# Mutations at the interface of a nanobody with a phage terminase small subunit

The starting design is a 119-residue nanobody (VHH) modelled against the small subunit of a phage terminase from Corynebacterium pseudopelargi, or possibly one domain of it.

Target sequence: MLSAFDDEVEALRAGRDLNHFDLAAVETVAGLILRVREAQEVIQREGTIVDDGKGFPVEHPALVIEKRASQEIRGWVQQRPDLFGQQKQSRRARGGSGLKAV

Starting nanobody: QVQLVESGGGLVQAGGTLKLSCAASGSISIFNILAWYRQAPGKQRELVASITIVDITNYADSVKGRFTISKDNAENTLYLRMNSLKPEDTAVYYCKAVYYASRRRASYWGQGTQVTVSS

Predicted complex (target, then binder):
Amino acid sequence: MLSAFDDEVEALRAGRDLNHFDLAAVETVAGLILRVREAQEVIQREGTIVDDGKGFPVEHPALVIEKRASQEIRGWVQQRPDLFGQQKQSRRARGGSGLKAV
Amino acid sequence: QVQLVESGGGLVQAGGTLKLSCAASGSISIFNILAWYRQAPGKQRELVASITIVDITNYADSVKGRFTISKDNAENTLYLRMNSLKPEDTAVYYCKAVYYASRRRASYWGQGTQVTVSS
């Protein structure tokens, strides 16, 4: 049965004849993209700032999920540009270089 | 319902450059996948290039390094820049948009634009 996962795999595969390991990598990234999409839908519906159950404003937990999935996707694109090509980088003004104190 | 209209096709000599446009009647930022396909006479339609909602781009091996897919959300337009064109690139080029959310899934196709590359 066709699904959103199958659509993402088809797009990432781009009609190429991939070996088993490369297809598994494509499927992993497709799943991460779905996770990003699902988190974005929750955030769109609920906003980026929510109540922690005690009236205190906090960042929506889905933002963490979105960030982690996006970071993993960037890692795959950097590790396997032969498979994933070039991801259009967030603008240089975004600070998406990953420099952050531990 | 979203309508997609391709333009920018035409006749070009081998080695030339064309830029195809696919104008959408609505916002393209909602689509999970935007893609270009092509169909040469007597052949099946094949994916040429795709861009996902996280801006990962991918290309068929036959066009990689020569073609570039891009989008402009402000203009609601998908592009395909085609460099170093070969006679083998002769085909009708179609844009495709795929939407999915909350178990709803739809895809839309343009009418196509002819690209002819003479040797």

Numbering is sequential along each chain and follows no antibody scheme. All structures and binding effects here are computed, and only experiments could confirm them.

The nanobody sits across the target's N-terminal helix and neighbouring surfaces. Ile33 of CDR1 rests on target Asp7, Glu8 and Ala11, while Tyr100 and Arg105 of CDR3 meet the same acidic stretch. CDR2 extends from target Ala11 over target Ile33, Val77 and Phe84 to the loop around Gln87. Framework residues add contacts near target Glu10, Ala14 and Arg16.

Each variant is built on and compared with the baseline, meaning the best design up to that point.

## Around the N-terminal helix

The first variant has glycine in place of Arg105, which lies against target Leu2 and forms a salt bridge with Asp7. Predicted affinity decreases, and the starting design remains the baseline. Gly105 makes no lasting contact, and CDR2 loses backbone hydrogen bonds to target Gln87 and Lys88, although new contacts appear elsewhere. Removing the charge pair with Asp7 is the likeliest cause.

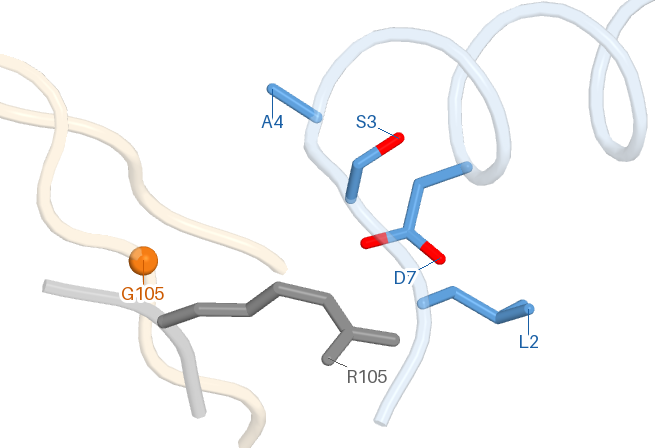
Glycine in place of Arg105 near target Leu2 and Asp7, with the old side chain gray, the new residue orange and target residues blue, as in the other close-ups. Only one of the repeated predictions is pictured each time, with dashes for its possible hydrogen bonds; the text goes by what most predictions agree on, which may be fewer bonds.

The next variant has aspartate in place of Ile30, which only grazes target Arg37, and leucine in place of Asn58, which touches target Leu12 and Phe84 and hydrogen-bonds to Arg16. It underperforms badly in silico and is discarded. The complex cannot be modelled reliably. Leucine cannot hydrogen-bond through its side chain, which may matter, but the two mutations are not separated.

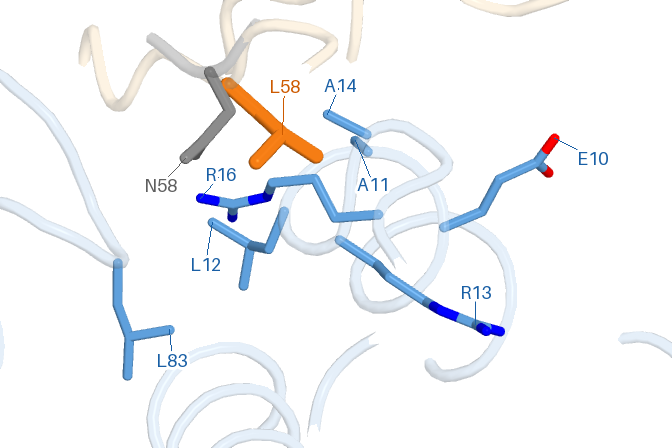
Leucine in place of Asn58, overlaid on the baseline pose near target Leu12, Ala14 and Arg16.

Phenylalanine in place of Tyr100 is paired with serine in place of Arg105. The tyrosine lies against target Ala4, Glu8 and Leu34 and hydrogen-bonds to Glu8, while the arginine pairs with Asp7. Predicted affinity falls sharply, so the baseline stands. No dependable binding mode emerges, plausibly because the tyrosine hydroxyl and the positive charge, both suited to acidic partners, go at once.

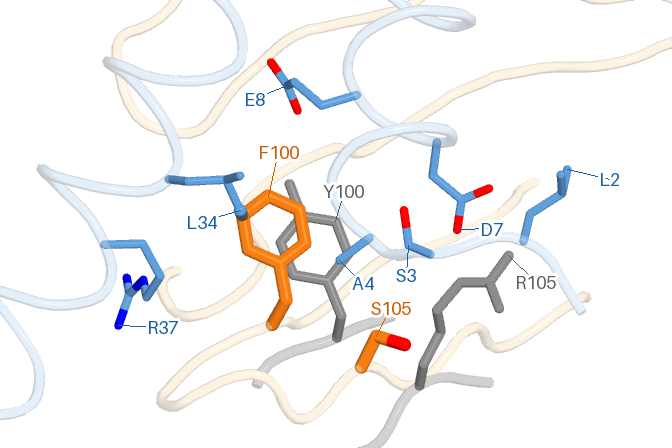
Phenylalanine in place of Tyr100 and serine in place of Arg105, beside target Ala4, Asp7, Glu8 and Leu34.

## CDR2 from the Gln87 loop to the helices

One variant combines glycine in place of Asp55 with glutamate in place of Ser107. Asp55 touches target Lys88 and shares a backbone hydrogen bond with it, whereas Ser107 in CDR3 has no persistent contact. The modelled interaction gets stronger, and both mutations enter the baseline. Gly55 only skims target Gln86 to Lys88, Glu107 stays out of contact, and framework Tyr37 loses its hydrogen bond to target Glu10. These contacts do not explain the gain, and neither mutation can be credited alone.

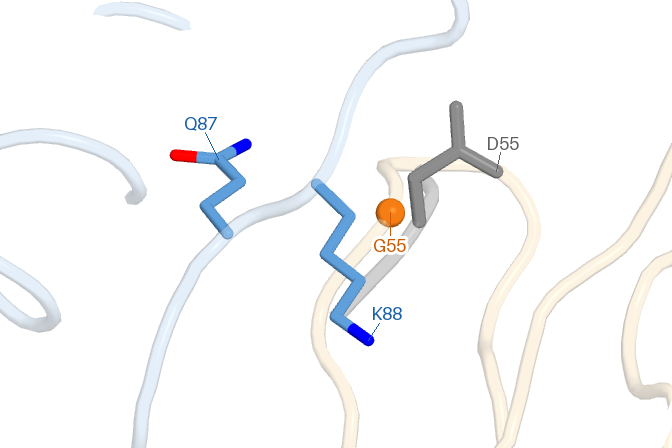
Glycine in place of Asp55, next to target Gln87 and Lys88.

Next come methionine in place of Val54 and isoleucine in place of Tyr59. Val54 contacts target Ile33 and Ile73 and makes a backbone hydrogen bond to Gln87, while Tyr59 brushes target Ala14 and Arg16. Predicted affinity is essentially unchanged, and the pair is not adopted. Met54 meets target Val36 instead, and Ile59 remains peripheral. Nanobody Ile51 and Thr57 gain contacts with target Gln87, and Thr57 a backbone hydrogen bond with Gly85, perhaps offsetting what the valine provided.

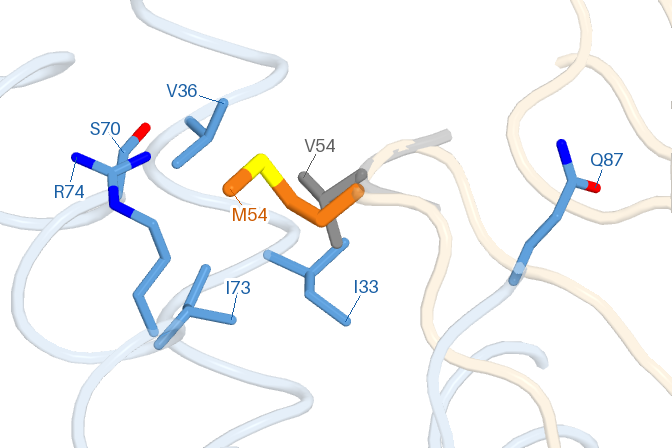
Methionine in place of Val54, among target Ile33, Val36, Ile73 and Gln87.

Tyrosine in place of Gly55, at the edge of the Gln87 loop, is tested with asparagine in place of Tyr100. In this baseline Tyr100 engages target Arg37 as well as Ala4, Glu8 and Leu34. The predicted effect is strongly negative, and neither mutation is kept. The nanobody's placement becomes uncertain. Asparagine is probably too small to cover the same surface, though added bulk at position 55 could also contribute.

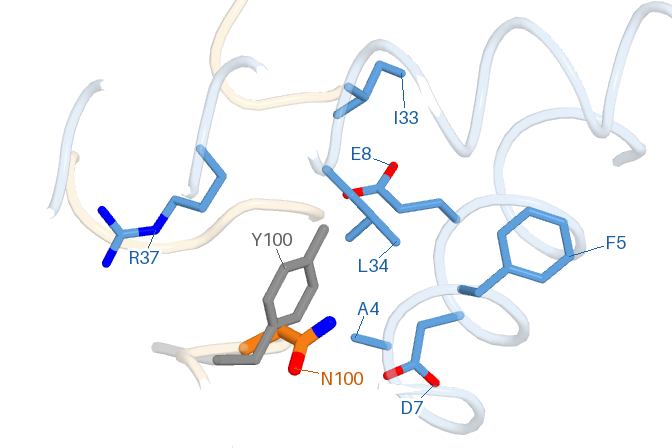
Asparagine in place of Tyr100, overlaid on the baseline pose near target Ala4, Glu8, Leu34 and Arg37.

Another variant has glycine in place of Ser50 and arginine in place of Thr52. The serine touches target Ala11 and hydrogen-bonds to its backbone, and the threonine leans on target Ile33. The modelled interaction gets much weaker, leaving the baseline as it is. No reliable complex is obtained. A hydroxyl is lost and a long, charged side chain is introduced beside a nonpolar residue, and either could be responsible.

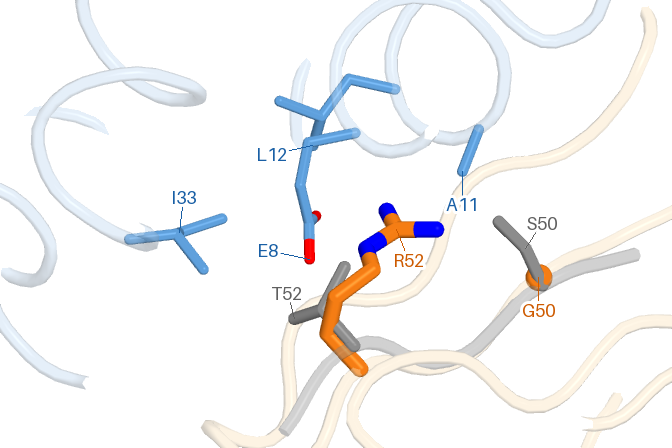
Glycine in place of Ser50 and arginine in place of Thr52, near target Ala11, Leu12 and Ile33.

## CDR1 and the surface near Leu12

Valine in place of nanobody Ile33, which covers target Asp7, Glu8 and Ala11, is combined with valine in place of Arg103, which has no stable contact. Predicted affinity decreases steeply, and the variant is dropped. It yields no trustworthy model of the complex. Shortening the isoleucine may loosen the fit against the helix, but an indirect effect from position 103 cannot be excluded.

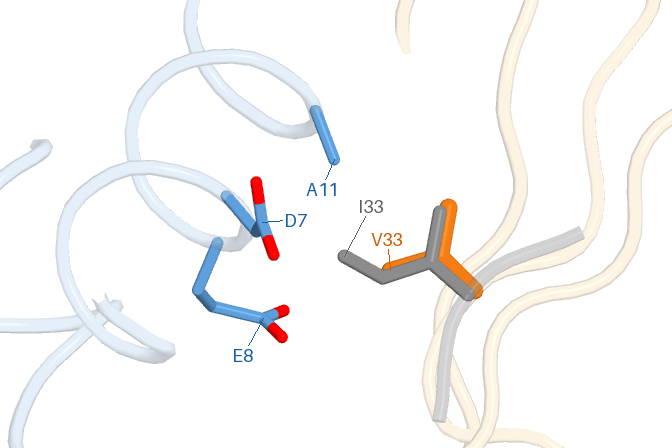
Valine in place of nanobody Ile33, facing target Asp7, Glu8 and Ala11.

Tyrosine in place of Asn58 is a single mutation, at a residue that touches target Leu12 and hydrogen-bonds to Arg16. This variant falls far short of the baseline in silico and is set aside. Its binding mode is unresolved. Together with the earlier leucine variant, this suggests that the site poorly accommodates larger, more hydrophobic side chains.

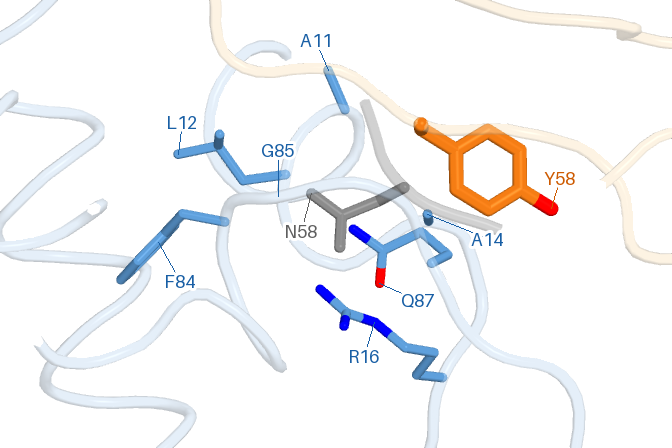
Tyrosine in place of Asn58, near target Leu12, Arg16 and Phe84.

Tyrosine in place of Asn32 alters a CDR1 residue with only glancing contact to target Glu8 and Arg37. Predicted affinity falls a long way, and Asn32 is retained. The variant cannot be positioned with confidence. The asparagine's light contacts do not account for so large a loss, but the ring may crowd the interface or reshape CDR1.

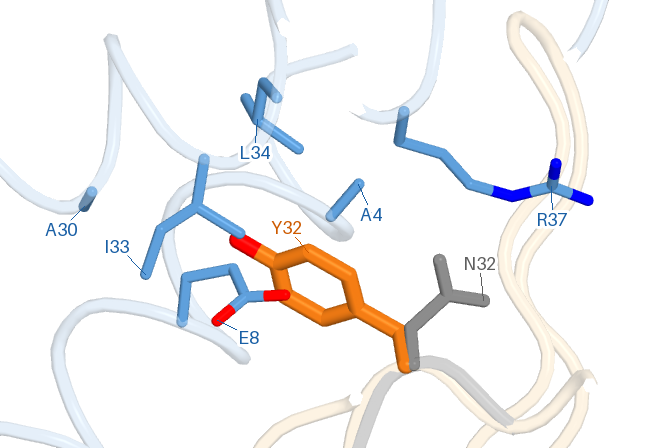
Tyrosine in place of Asn32, overlaid on the baseline pose near target Glu8, Leu34 and Arg37.

## CDR3 and residues 56 to 59

Proline in place of Ala101 changes a residue at the fringe of target Arg37 and Glu41. Predicted affinity increases, and Pro101 joins the baseline. Its own contacts remain marginal, but nanobody Ile51 and Thr57 now touch target Gln87, and Thr57 forms a backbone hydrogen bond with Gly85. Those same contacts brought no net gain in the Met54 variant, so they are an incomplete explanation. Proline restricts the backbone and may steady CDR3 next to Tyr100.

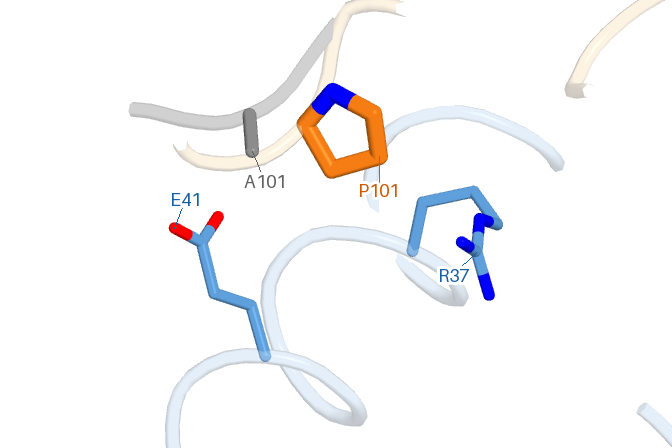
Proline in place of Ala101, near target Arg37 and Glu41.

The following variant has serine in place of Asn58 and glycine in place of Arg103. Asn58 now touches target Leu12 and hydrogen-bonds to its backbone, while Arg103 still has no regular partner. The variant outperforms the baseline in silico and replaces it. Ser58 preserves both interactions with Leu12, and Gly103 stays off the target. A smaller polar residue may fit position 58 more easily, although the contacts do not reveal which mutation helps.

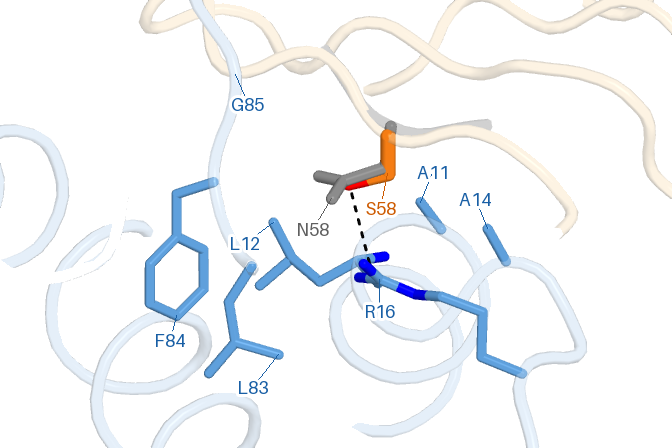
Serine in place of Asn58, near target Leu12, Arg16 and Phe84.

Tyrosine in place of Ile56 alters a side chain nestled among target Leu12, Val77 and Phe84. The modelled interaction becomes far weaker, so Ile56 stays. No well-defined complex is predicted. This hydrophobic patch probably suits a compact, branched residue better than a long ring tipped with a hydroxyl.

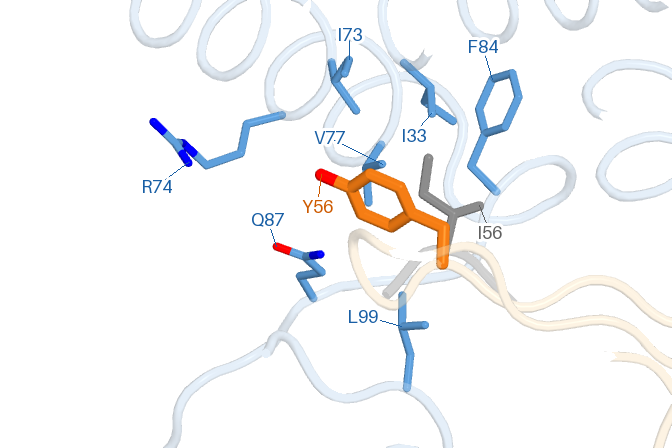
Tyrosine in place of Ile56, near target Ile73, Val77 and Phe84.

Aspartate in place of Tyr59, still only brushing target Ala14 and Arg16, accompanies threonine in place of Tyr100, which retains its contacts with target Ala4, Glu8 and Leu34. The predicted effect is heavily negative, and the baseline is unchanged. The bound orientation is again uncertain. Threonine has a hydroxyl but lacks tyrosine's reach and flat surface, a plausible cause that cannot be separated from the new charge at position 59.

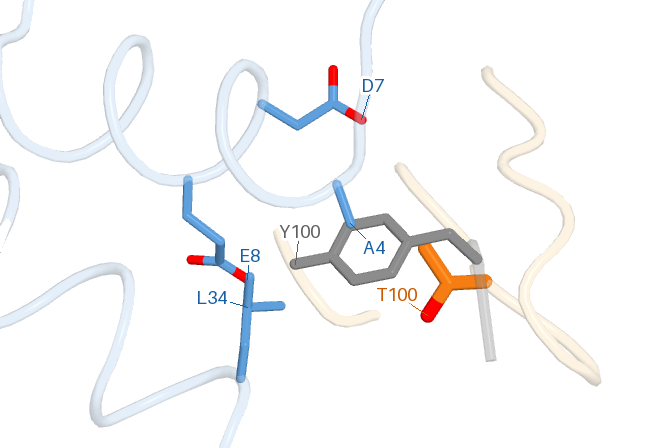
Threonine in place of Tyr100, overlaid on the baseline pose near target Ala4, Asp7, Glu8 and Leu34.

## The interface rim and the Asp7–Glu8 patch

Serine in place of Ile30 changes a CDR1 residue that has no sustained target contact in this baseline. Predicted affinity holds about level, and the mutation is not carried forward. Ser30 also stays clear of the target, consistent with a position that contributes little directly.

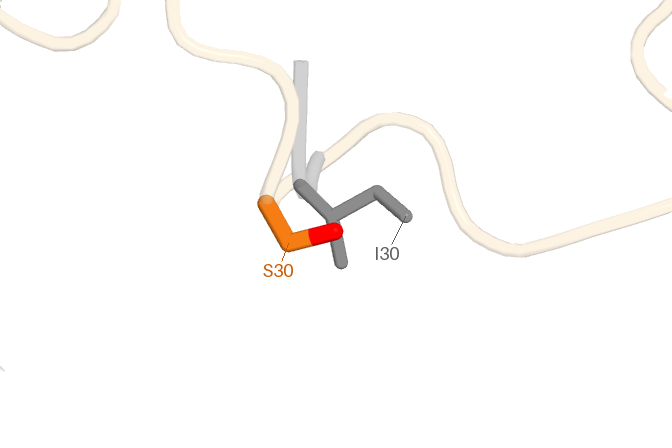
Serine in place of Ile30, with no target residue close enough to be drawn.

Proline in place of Gly55 is combined with arginine in place of Ser102. The glycine skims target Gly85 to Gln87, and the serine just reaches target Glu41. The variant performs much like the baseline in silico and does not replace it. Pro55 keeps the same light contacts, and Arg102 finds no steady partner. Nanobody Tyr100 lets go of target Glu8 and Leu34 but hydrogen-bonds to Asp7, while the backbone of Ile30 bonds to target Arg37. These exchanges may roughly cancel.

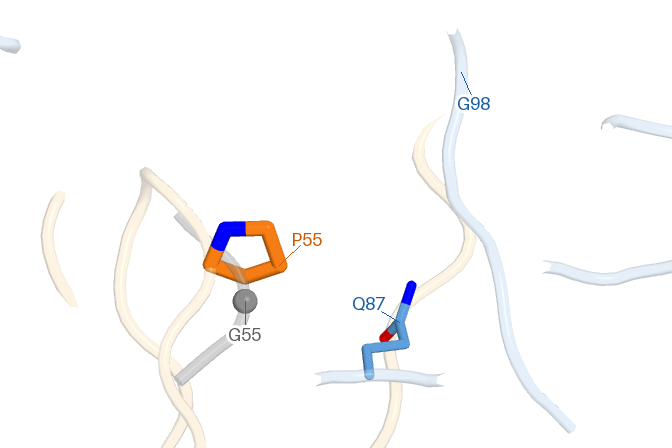
Proline in place of Gly55, near target Gln87 and Gly98.

Arginine in place of Tyr100 is tested alone, replacing the ring that spans target Ala4, Glu8 and Leu34 and hydrogen-bonds to Glu8. Predicted affinity falls markedly, and the tyrosine is kept. Arg100 forms a salt bridge with target Asp7, touches Ser3 and Ala4, and hydrogen-bonds to the backbone of Leu2 and Ser3. It no longer engages Glu8 or Leu34, and nanobody Thr57 loses its packing against target Gln87. Complementary charge apparently cannot substitute for the tyrosine's fit between the helices.

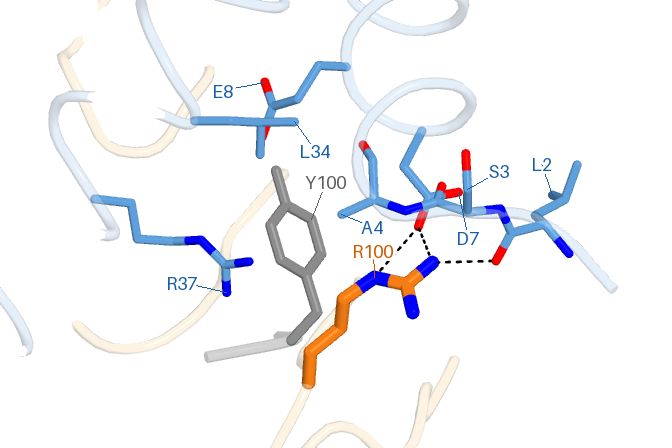
Arginine in place of Tyr100, near target Leu2, Ser3, Asp7, Glu8 and Leu34.

## The resulting interface

The best design carries Gly55, Ser58, Pro101, Gly103 and Glu107. Its predicted affinity is far above that of the starting nanobody, and its interface is modelled with confidence.

Final nanobody: QVQLVESGGGLVQAGGTLKLSCAASGSISIFNILAWYRQAPGKQRELVASITIVGITSYADSVKGRFTISKDNAENTLYLRMNSLKPEDTAVYYCKAVYYPSGRRAEYWGQGTQVTVSS

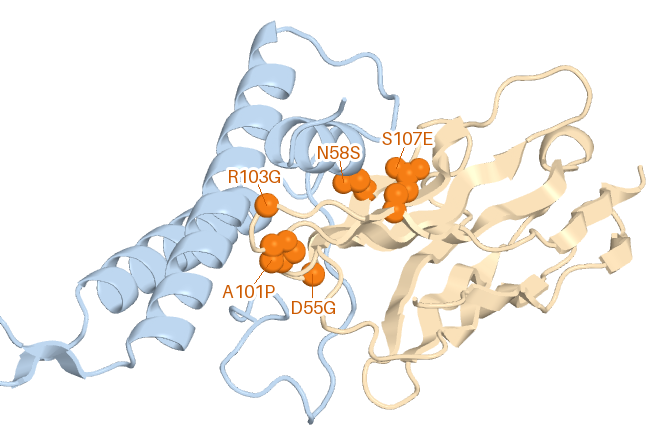
The whole final complex, with the target pale blue, the nanobody pale orange and side chains that differ from the start as orange spheres.

Against the target's N-terminal helix, the predictions favor tyrosine at nanobody position 100, covering target Ala4 and Leu34 and hydrogen-bonding to Glu8, with Arg105 paired to Asp7. Every variant lacking this tyrosine does far worse, though only arginine is tested alone. Nanobody Ile33 and Ser50 complete the contact around target Ala11, and both appear worth keeping on the evidence of paired mutations.

In CDR2, the predictions favor a compact hydrophobic residue at position 56, against target Leu12, Val77 and Phe84, and a small hydrogen-bonding residue at position 58 for the Leu12 backbone. Thr52 and Val54 cover target Ile33, and Thr57 holds the loop from Gly85 to Gln87. At the edge of the interface, proline is favored at position 101, possibly for its rigidity.

The predictions argue against tyrosine at positions 32, 56 and 58, against stripping the side chain from position 105, and against trading the ring at position 100 for another salt bridge.